A patch of protein made largely of loops poses a chemical problem: it mixes greasy side chains, which favor burial, with polar backbone groups, which need partners once water is displaced. Here the patch belongs to a bacterial protein containing a methylated-DNA-[protein]-cysteine S-methyltransferase DNA-binding domain, and the binder is a nanobody. All structures and binding effects below are computed, with none measured.

Target sequence: MNFYERVYELVRRIPAGKCASYGQLALMLGNPRASRAVGYAMRACRTPGVPCHRVVRADGSTTPAFGPGVQRAMLEAEGVPFTADGRVELGGCRWDGA

Starting nanobody, numbered sequentially rather than by an antibody scheme: QVQLVESGGGLVQAGGSLRLSCAASGYTSSIQAIGWFRQAPGKEREGVAAMLFAGGKPLYADSVKGRFTISRDKGKNTVYLQMDSLKPEDTATYYCAAMTSRYGGGLFDQWGQGTQVTVSS

Structure prediction before any mutation:
């Protein structure tokens, strides 16, 4: 299974209402320096059923890649809390990896 | 499969208005969101407006808030983009795109062919 496929299988495990950071996923894949490569894999994703919107930056910021405010709107619909400045409040929704 | 067809593009003077239509056909019950994107020559494609079918307020890029309005006609499987107070920088090919349940995860996986909007000064 190549690196991209390993990323997608890991992201599939993130439940609704939870989030993971790119760095967290890189660590779980055994290479904590690979967070940029995880980001590239997410942008290239064509695999069905991968909840790409549940992956955010370590500071809780969302990406414009999903269109205007779409990632936030999807996360809020799943009960993910946001701070007043528009970041995911990771203390309330961080996926534990189990 | 879902098919998307845009219409309503054209040439308009600055300050003018256009209404774009995105007609959806095929397995339209799978659609979870419709978004409008645009791309000018030599630039990256950018999201303009989006509507999540599960509910919530329409979503807009900061550059178009107050000027553009996305709306939906459920009976015709059609989503509209009303574009008012048009500026030359709004000149682009406009695409509608659908997020379907087949792929999930915030990916717009079905795309129209695009319609040209040209705003002259």
């Amino acid at each position: 299974m190549n690196f991209y496929e390993r990323v997608y299988e890991l992201v599939r495990r993130i439940p609704a209402g939870k989030c993971a950071s790119y760095g967290q996923l890189a660590l779980m894949l055994g290479n904590p320096r690979a967070s940029r490569a995880v980001g590239y894999a997410m942008r290239a994703c064509r695999t069905p059923g991968v909840p790409c919107h549940r992956v955010v930056r370590a500071d809780g910021s969302t990406t414009p890649a999903f269109g205007p405010g779409v990632q936030r709107a999807m996360l809020e619909a799943e009960g993910v809390p946001f701070t007043a400045d528009g970041r995911v409040e990771l203390g309330g929704c961080r996926w534990d990896g189990a | 499969q879902v098919q998307l067809v845009e219409s309503g593009g054209g040439l308009v003077q600055a300050g003018g208005s256009l209404r774009l239509s995105c007609a959806a056909s095929g397995y339209t019950s799978s659609i979870q969101a419709i978004g409008w994107f645009r791309q000018a020559p030599g630039k990256e494609r950018e999201g303009v407006a989006a509507m999540l079918f599960a509910g919530g307020k329409p979503l807009y890029a900061d550059s178009v808030k107050g000027r553009f309005t996305i709306s939906r006609d459920k009976g015709k499987n059609t989503v509209y983009l009303q574009m008012d107070s048009l500026k030359p920088e709004d000149t682009a090919t406009y695409y509608c795109a659908a997020m379907t349940s087949r792929y999930g995860g915030g990916l717009f996986d079905q795309w129209g062919q695009g319609t040209q909007v040209t705003v002259s000064s």

Initially, the nanobody's framework F37 rests on target G67, while CDR2 residues L52 and L59 meet target A73 and V70. In CDR3, M99, Y103 and L107 lie against target M74, P48 and C45, respectively, and the backbones of Y103 and G105 hydrogen-bond to target G49 and H53. This design is the current lead until another surpasses it. All edits are to the nanobody.

What happens when CDR2 receives L52F and L59Q? The design is predicted to bind far worse. The leucines cover target A73 and V70, and their replacements leave no reliable model of the complex. Extra bulk at 52 or a polar amide at 59 could disturb this nonpolar contact.

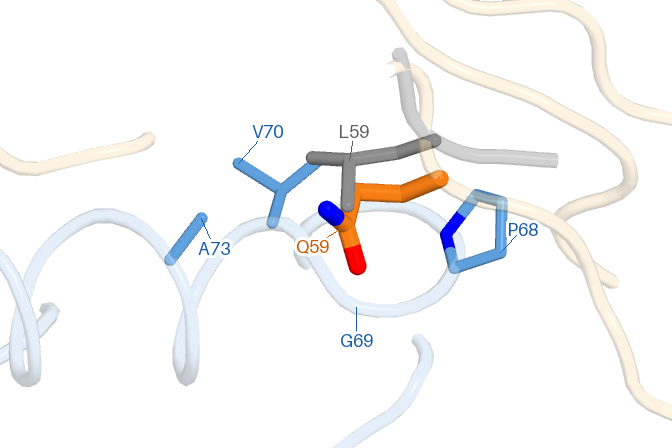
L59Q near target P68, G69, V70 and A73, with the old side chain gray, the new one orange and target residues blue. In every panel, a dashed line is a polar contact in that particular model; a bond that most other predictions lack is treated as absent in the text.

How does the combination L59P, G104R, G105Y and L107V fare? Predicted affinity decreases sharply, and the binding arrangement becomes uncertain. Leucines touching target V70 and C45 shrink, while glycines beside target V50 and H53 gain large side chains. No single cause can be separated out.

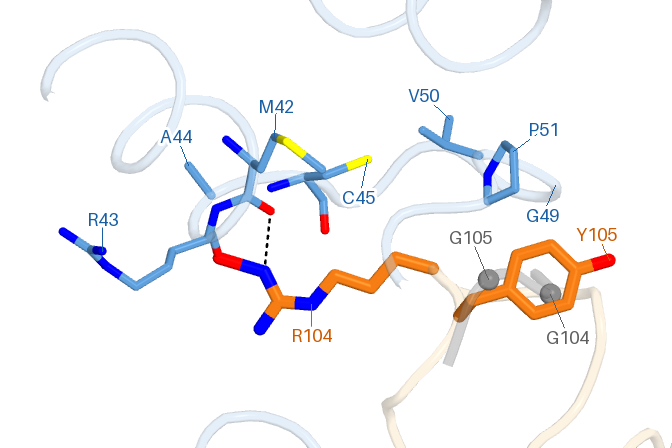
G105Y and G104R near target C45, G49, V50 and P51.

What of A50P, L59F, R102H and L107W? This is a much poorer predicted binder, with no dependable placement. A50 and R102 only brush the target, near P68 and P48 respectively. Proline removes a backbone hydrogen-bond donor, and aromatic rings may not fit where the leucines meet target V70 and C45.

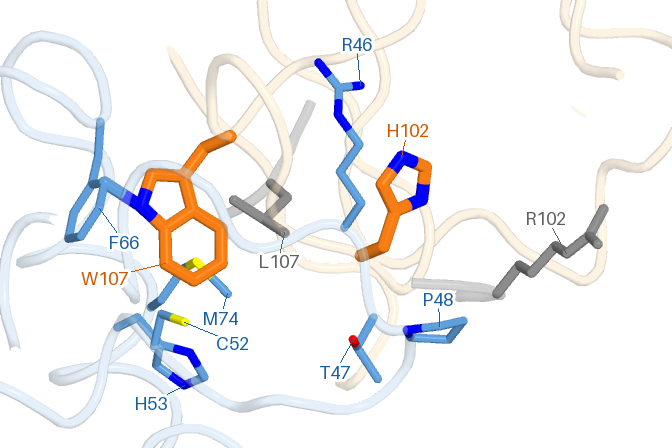
L107W and R102H near target R46, P48, C52 and F66.

How does L59Q do when paired with G105F? The pair is expected to hurt, and the complex cannot be modelled with confidence. Glutamine puts a polar group by target V70, while phenylalanine adds a ring where the backbone bonds to target H53. Either could be responsible.

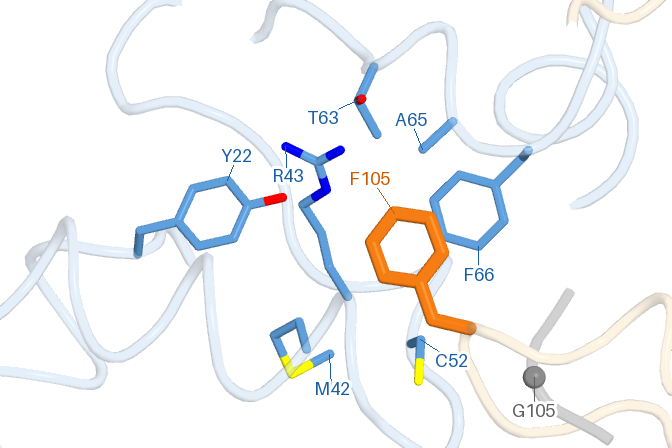
G105F, laid onto the earlier design's pose, near target Y22, M42, C52 and F66.

What does F108L alone do in CDR3? The design is predicted to bind worse, and its position is unresolved. F108 only grazes target F66 and V70, so contacts explain little. The ring may help support the nanobody's own loop.

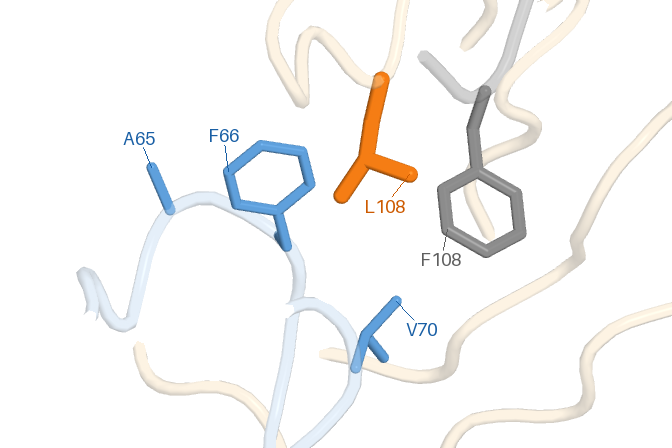
F108L near target A65, F66 and V70.

What follows from L59F with G104Y? By the computed score, the design is far inferior. Rings replace the leucine on target V70 and the glycine skimming target V50. Crowding is plausible, though there is no trustworthy structure to confirm it.

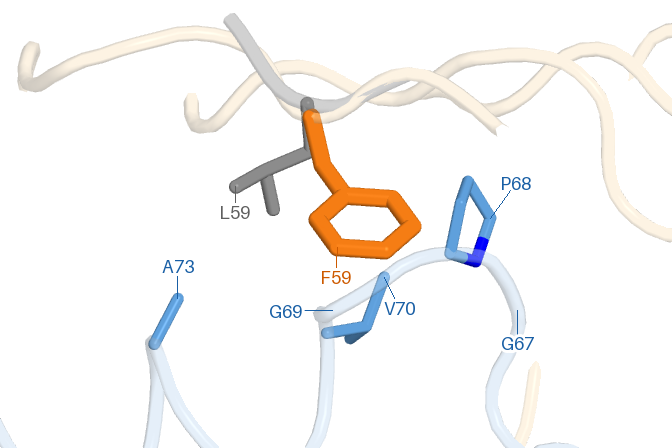
L59F, laid onto the earlier design's pose, near target P68, V70 and A73.

What do R102Q and G105L do to CDR3? Predicted affinity increases greatly, and this design becomes the current lead. G105 offered a backbone hydrogen bond to target H53. L105 keeps it, adds backbone bonds to target V50 and C52, and nestles against G49, V50, P51 and H53. Position 102 stays peripheral, near target P48. Elsewhere, nanobody A50 settles onto target P68, and L52 loosens from target A73. Leucine probably helps by burying nonpolar surface beside paired backbones, although the edits are not tested separately.

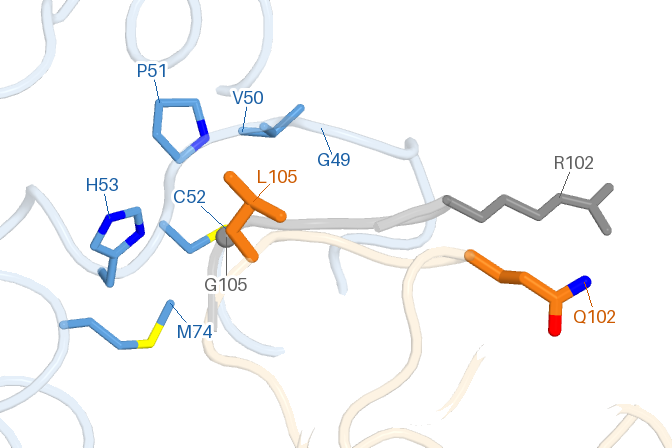
G105L and R102Q near target G49, V50, P51, C52 and H53.

With those edits carried forward, what do Q102M and G106M bring? The result is a far poorer predicted binder with no convincing fit. Q102 skirts target R46 and P48, while G106 sits close to target H53, F66 and M74. Methionine at 106 may need more room than the loop can spare.

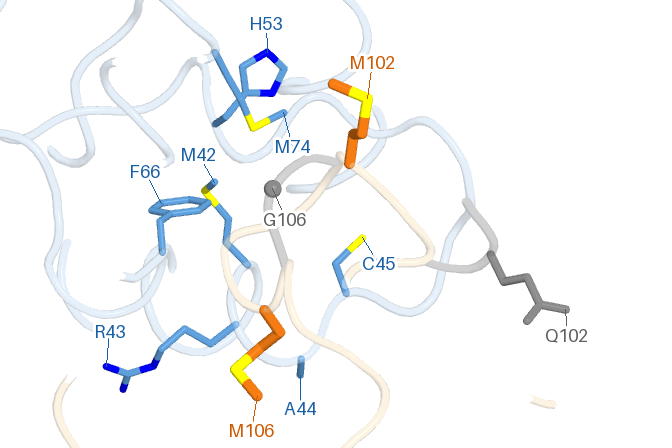
G106M and Q102M, laid onto the earlier design's pose, near target C45, H53, F66 and M74.

What is the effect of Y103G alone? It is expected to help, and the design becomes the current lead. The tyrosine has been leaning on target R46, whereas glycine only skims R46 through G49. Meanwhile, nanobody L107 gains contact with target F66. Losing the ring may let CDR3 seat itself more comfortably.

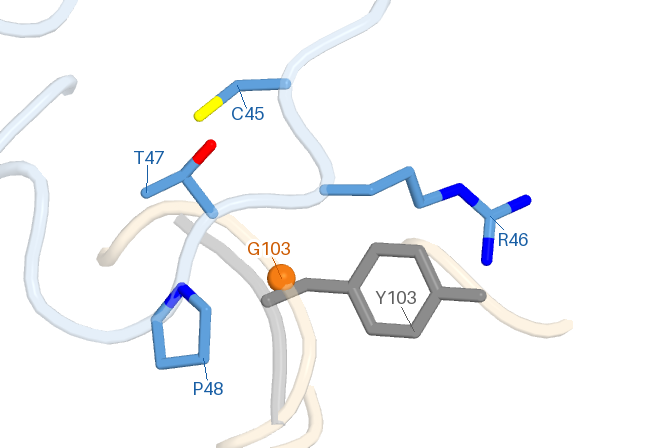
Y103G near target C45, R46, T47 and P48.

How does A50E in CDR2 affect binding? The design is predicted to bind much worse, with no credible docking arrangement. Alanine's methyl group fits against target P68. Glutamate is longer and charged, and burying it beside a nonpolar proline ring is probably costly.

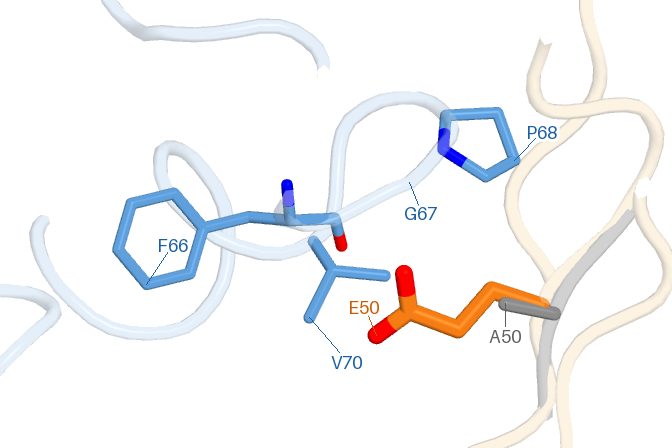
A50E, laid onto the earlier design's pose, near target F66, P68 and V70.

What about G104E in CDR3? Predicted affinity decreases steeply, and the model loses a definite placement. G104 lies lightly against target C45, T47, V50 and C52. These uncharged neighbors likely offer a carboxylate too little room or compensation for lost water.

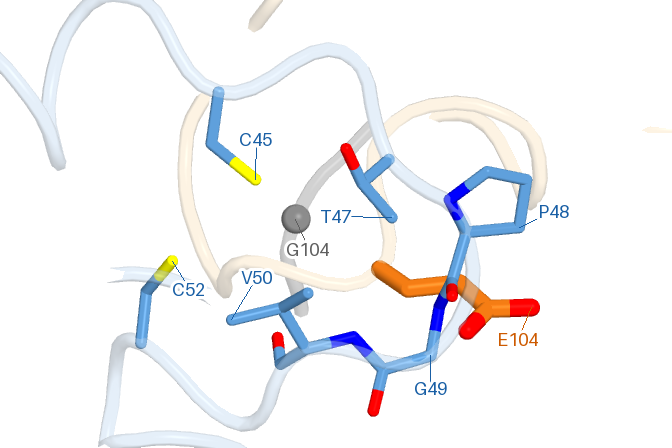
G104E, laid onto the earlier design's pose, near target C45, T47, V50 and C52.

How do I34M, G56D, G104A and L107V perform together? They give a better predicted binder, which becomes the current lead. Position 34 in CDR1 and position 56 in CDR2 have no lasting target contact before or after. A104 rests on target R46, which glycine did not, and V107 retains target C52 while releasing C45 and F66. Nanobody G103 gains a backbone hydrogen bond to target G49, but L105 loses its bond to target H53, and F108 loses its hold on target V70. Small side chains may suit this snug loop, though no edit can claim the gain alone.

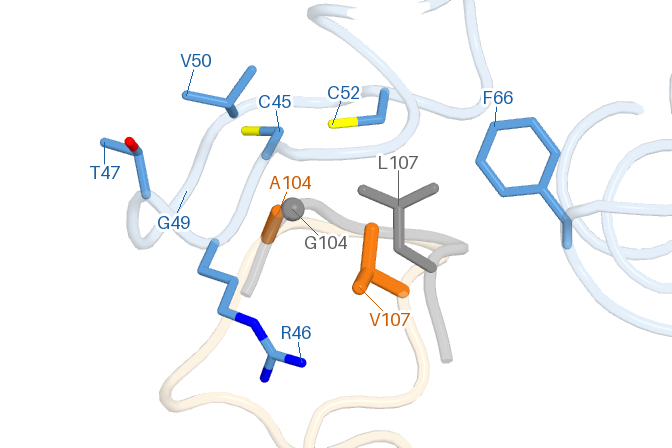
G104A and L107V near target C45, R46, C52 and F66.

What comes of L59Y, A104L, L105V and G106F? They are expected to hurt badly, and no reliable complex emerges. The edits enlarge nanobody side chains facing target V70 and A73, R46, and F66, and shorten the leucine spanning target V50, P51 and H53. Both crowding and lost coverage are possible.

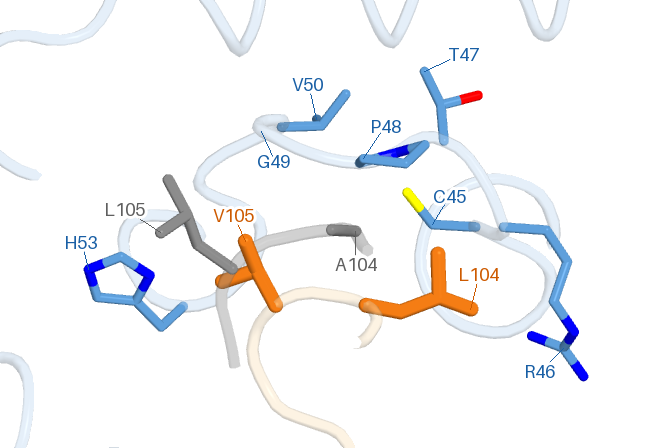
L105V and A104L near target R46, G49, V50 and H53.

How does Q102T with G106L compare? The design is far inferior by the predicted score. T102 remains at the edge, near target P48. L106 goes well beyond glycine's light touch, pressing against target C52, H53, F66, V70, Q71 and M74, and nanobody V107 reaches F66. However, A50 leaves target P68, A104 leaves target R46, and L105 loses its backbone bond to target C52. The added bulk seems to buy local contact by displacing its neighbors.

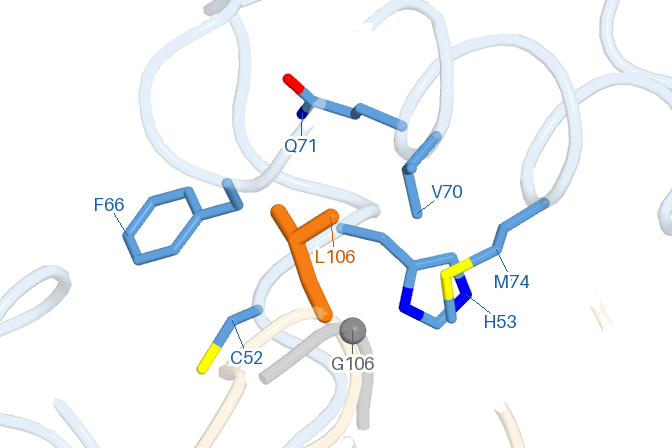
G106L near target C52, H53, F66, V70 and M74.

What results from K57I in CDR2 with L105F in CDR3? The design is predicted to bind far worse. K57 lies against target A73, but isoleucine makes no sustained contact. F105 touches target G49, V50 and P51 and keeps the backbone bond to V50, yet loses both the H53 contact and the bond to C52. The ring may disturb backbone pairing, and the loss at 57 may also contribute.

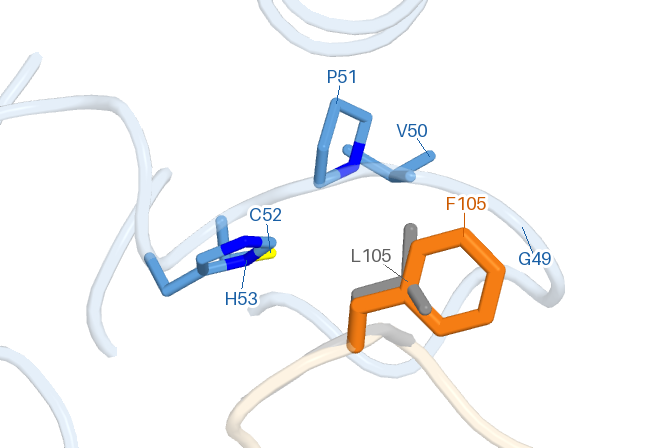
L105F near target V50, P51, C52 and H53.

What does L52Q alone do in CDR2? Predicted affinity decreases markedly, leaving the binding geometry in doubt. L52 now only grazes target V70 and A73, so contacts hardly account for so large a change. Leucine may help shape CDR2 or shield the nonpolar patch.

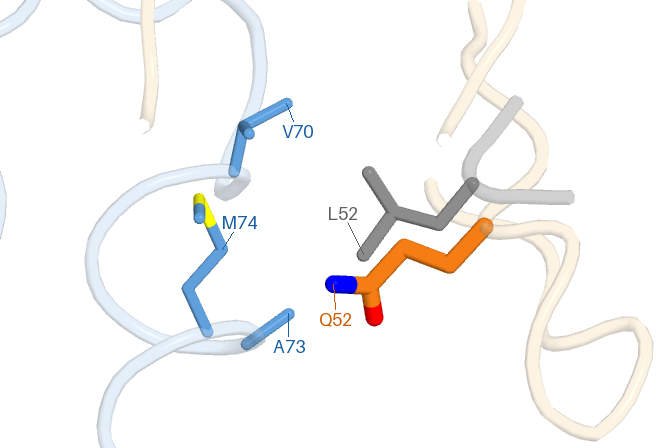
L52Q near target V70, A73 and M74.

The best design overall carries I34M, G56D, R102Q, Y103G, G104A, G105L and L107V. It is predicted to bind far better than the starting nanobody, and its interface is modelled with confidence.

Final sequence: QVQLVESGGGLVQAGGSLRLSCAASGYTSSIQAMGWFRQAPGKEREGVAAMLFAGDKPLYADSVKGRFTISRDKGKNTVYLQMDSLKPEDTATYYCAAMTSQGALGVFDQWGQGTQVTVSS

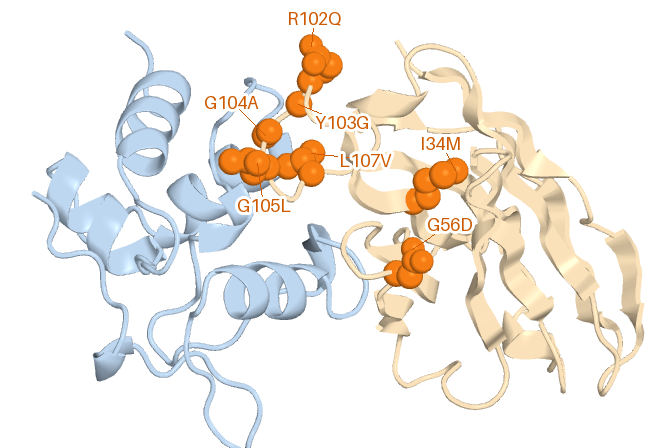
The whole final complex, with the target pale blue, the nanobody pale orange and side chains that differ from the start as orange spheres.

For this target, the predictions favor a compact CDR3 that pairs its backbone with target G49, V50 and C52. Nanobody L105 sits at the center, its aliphatic side chain covering target V50, P51 and H53. Around it they favor small residues: glycine at 103 and 106, alanine at 104 against target R46, and valine at 107 against target C52, though the support for A104 and V107 comes from combined edits.

The rest of the modelled interface relies on nonpolar contact, with nanobody F37 on target G67, A50 on P68, L59 on V70 and A73, K57 on A73, and M99 on M74. The predictions also favor keeping L52 and F108, despite their light contacts. They argue against glutamate at 50 or 104 and, less directly because other edits came along, against replacing L59, enlarging 106, or putting an aromatic ring at 105.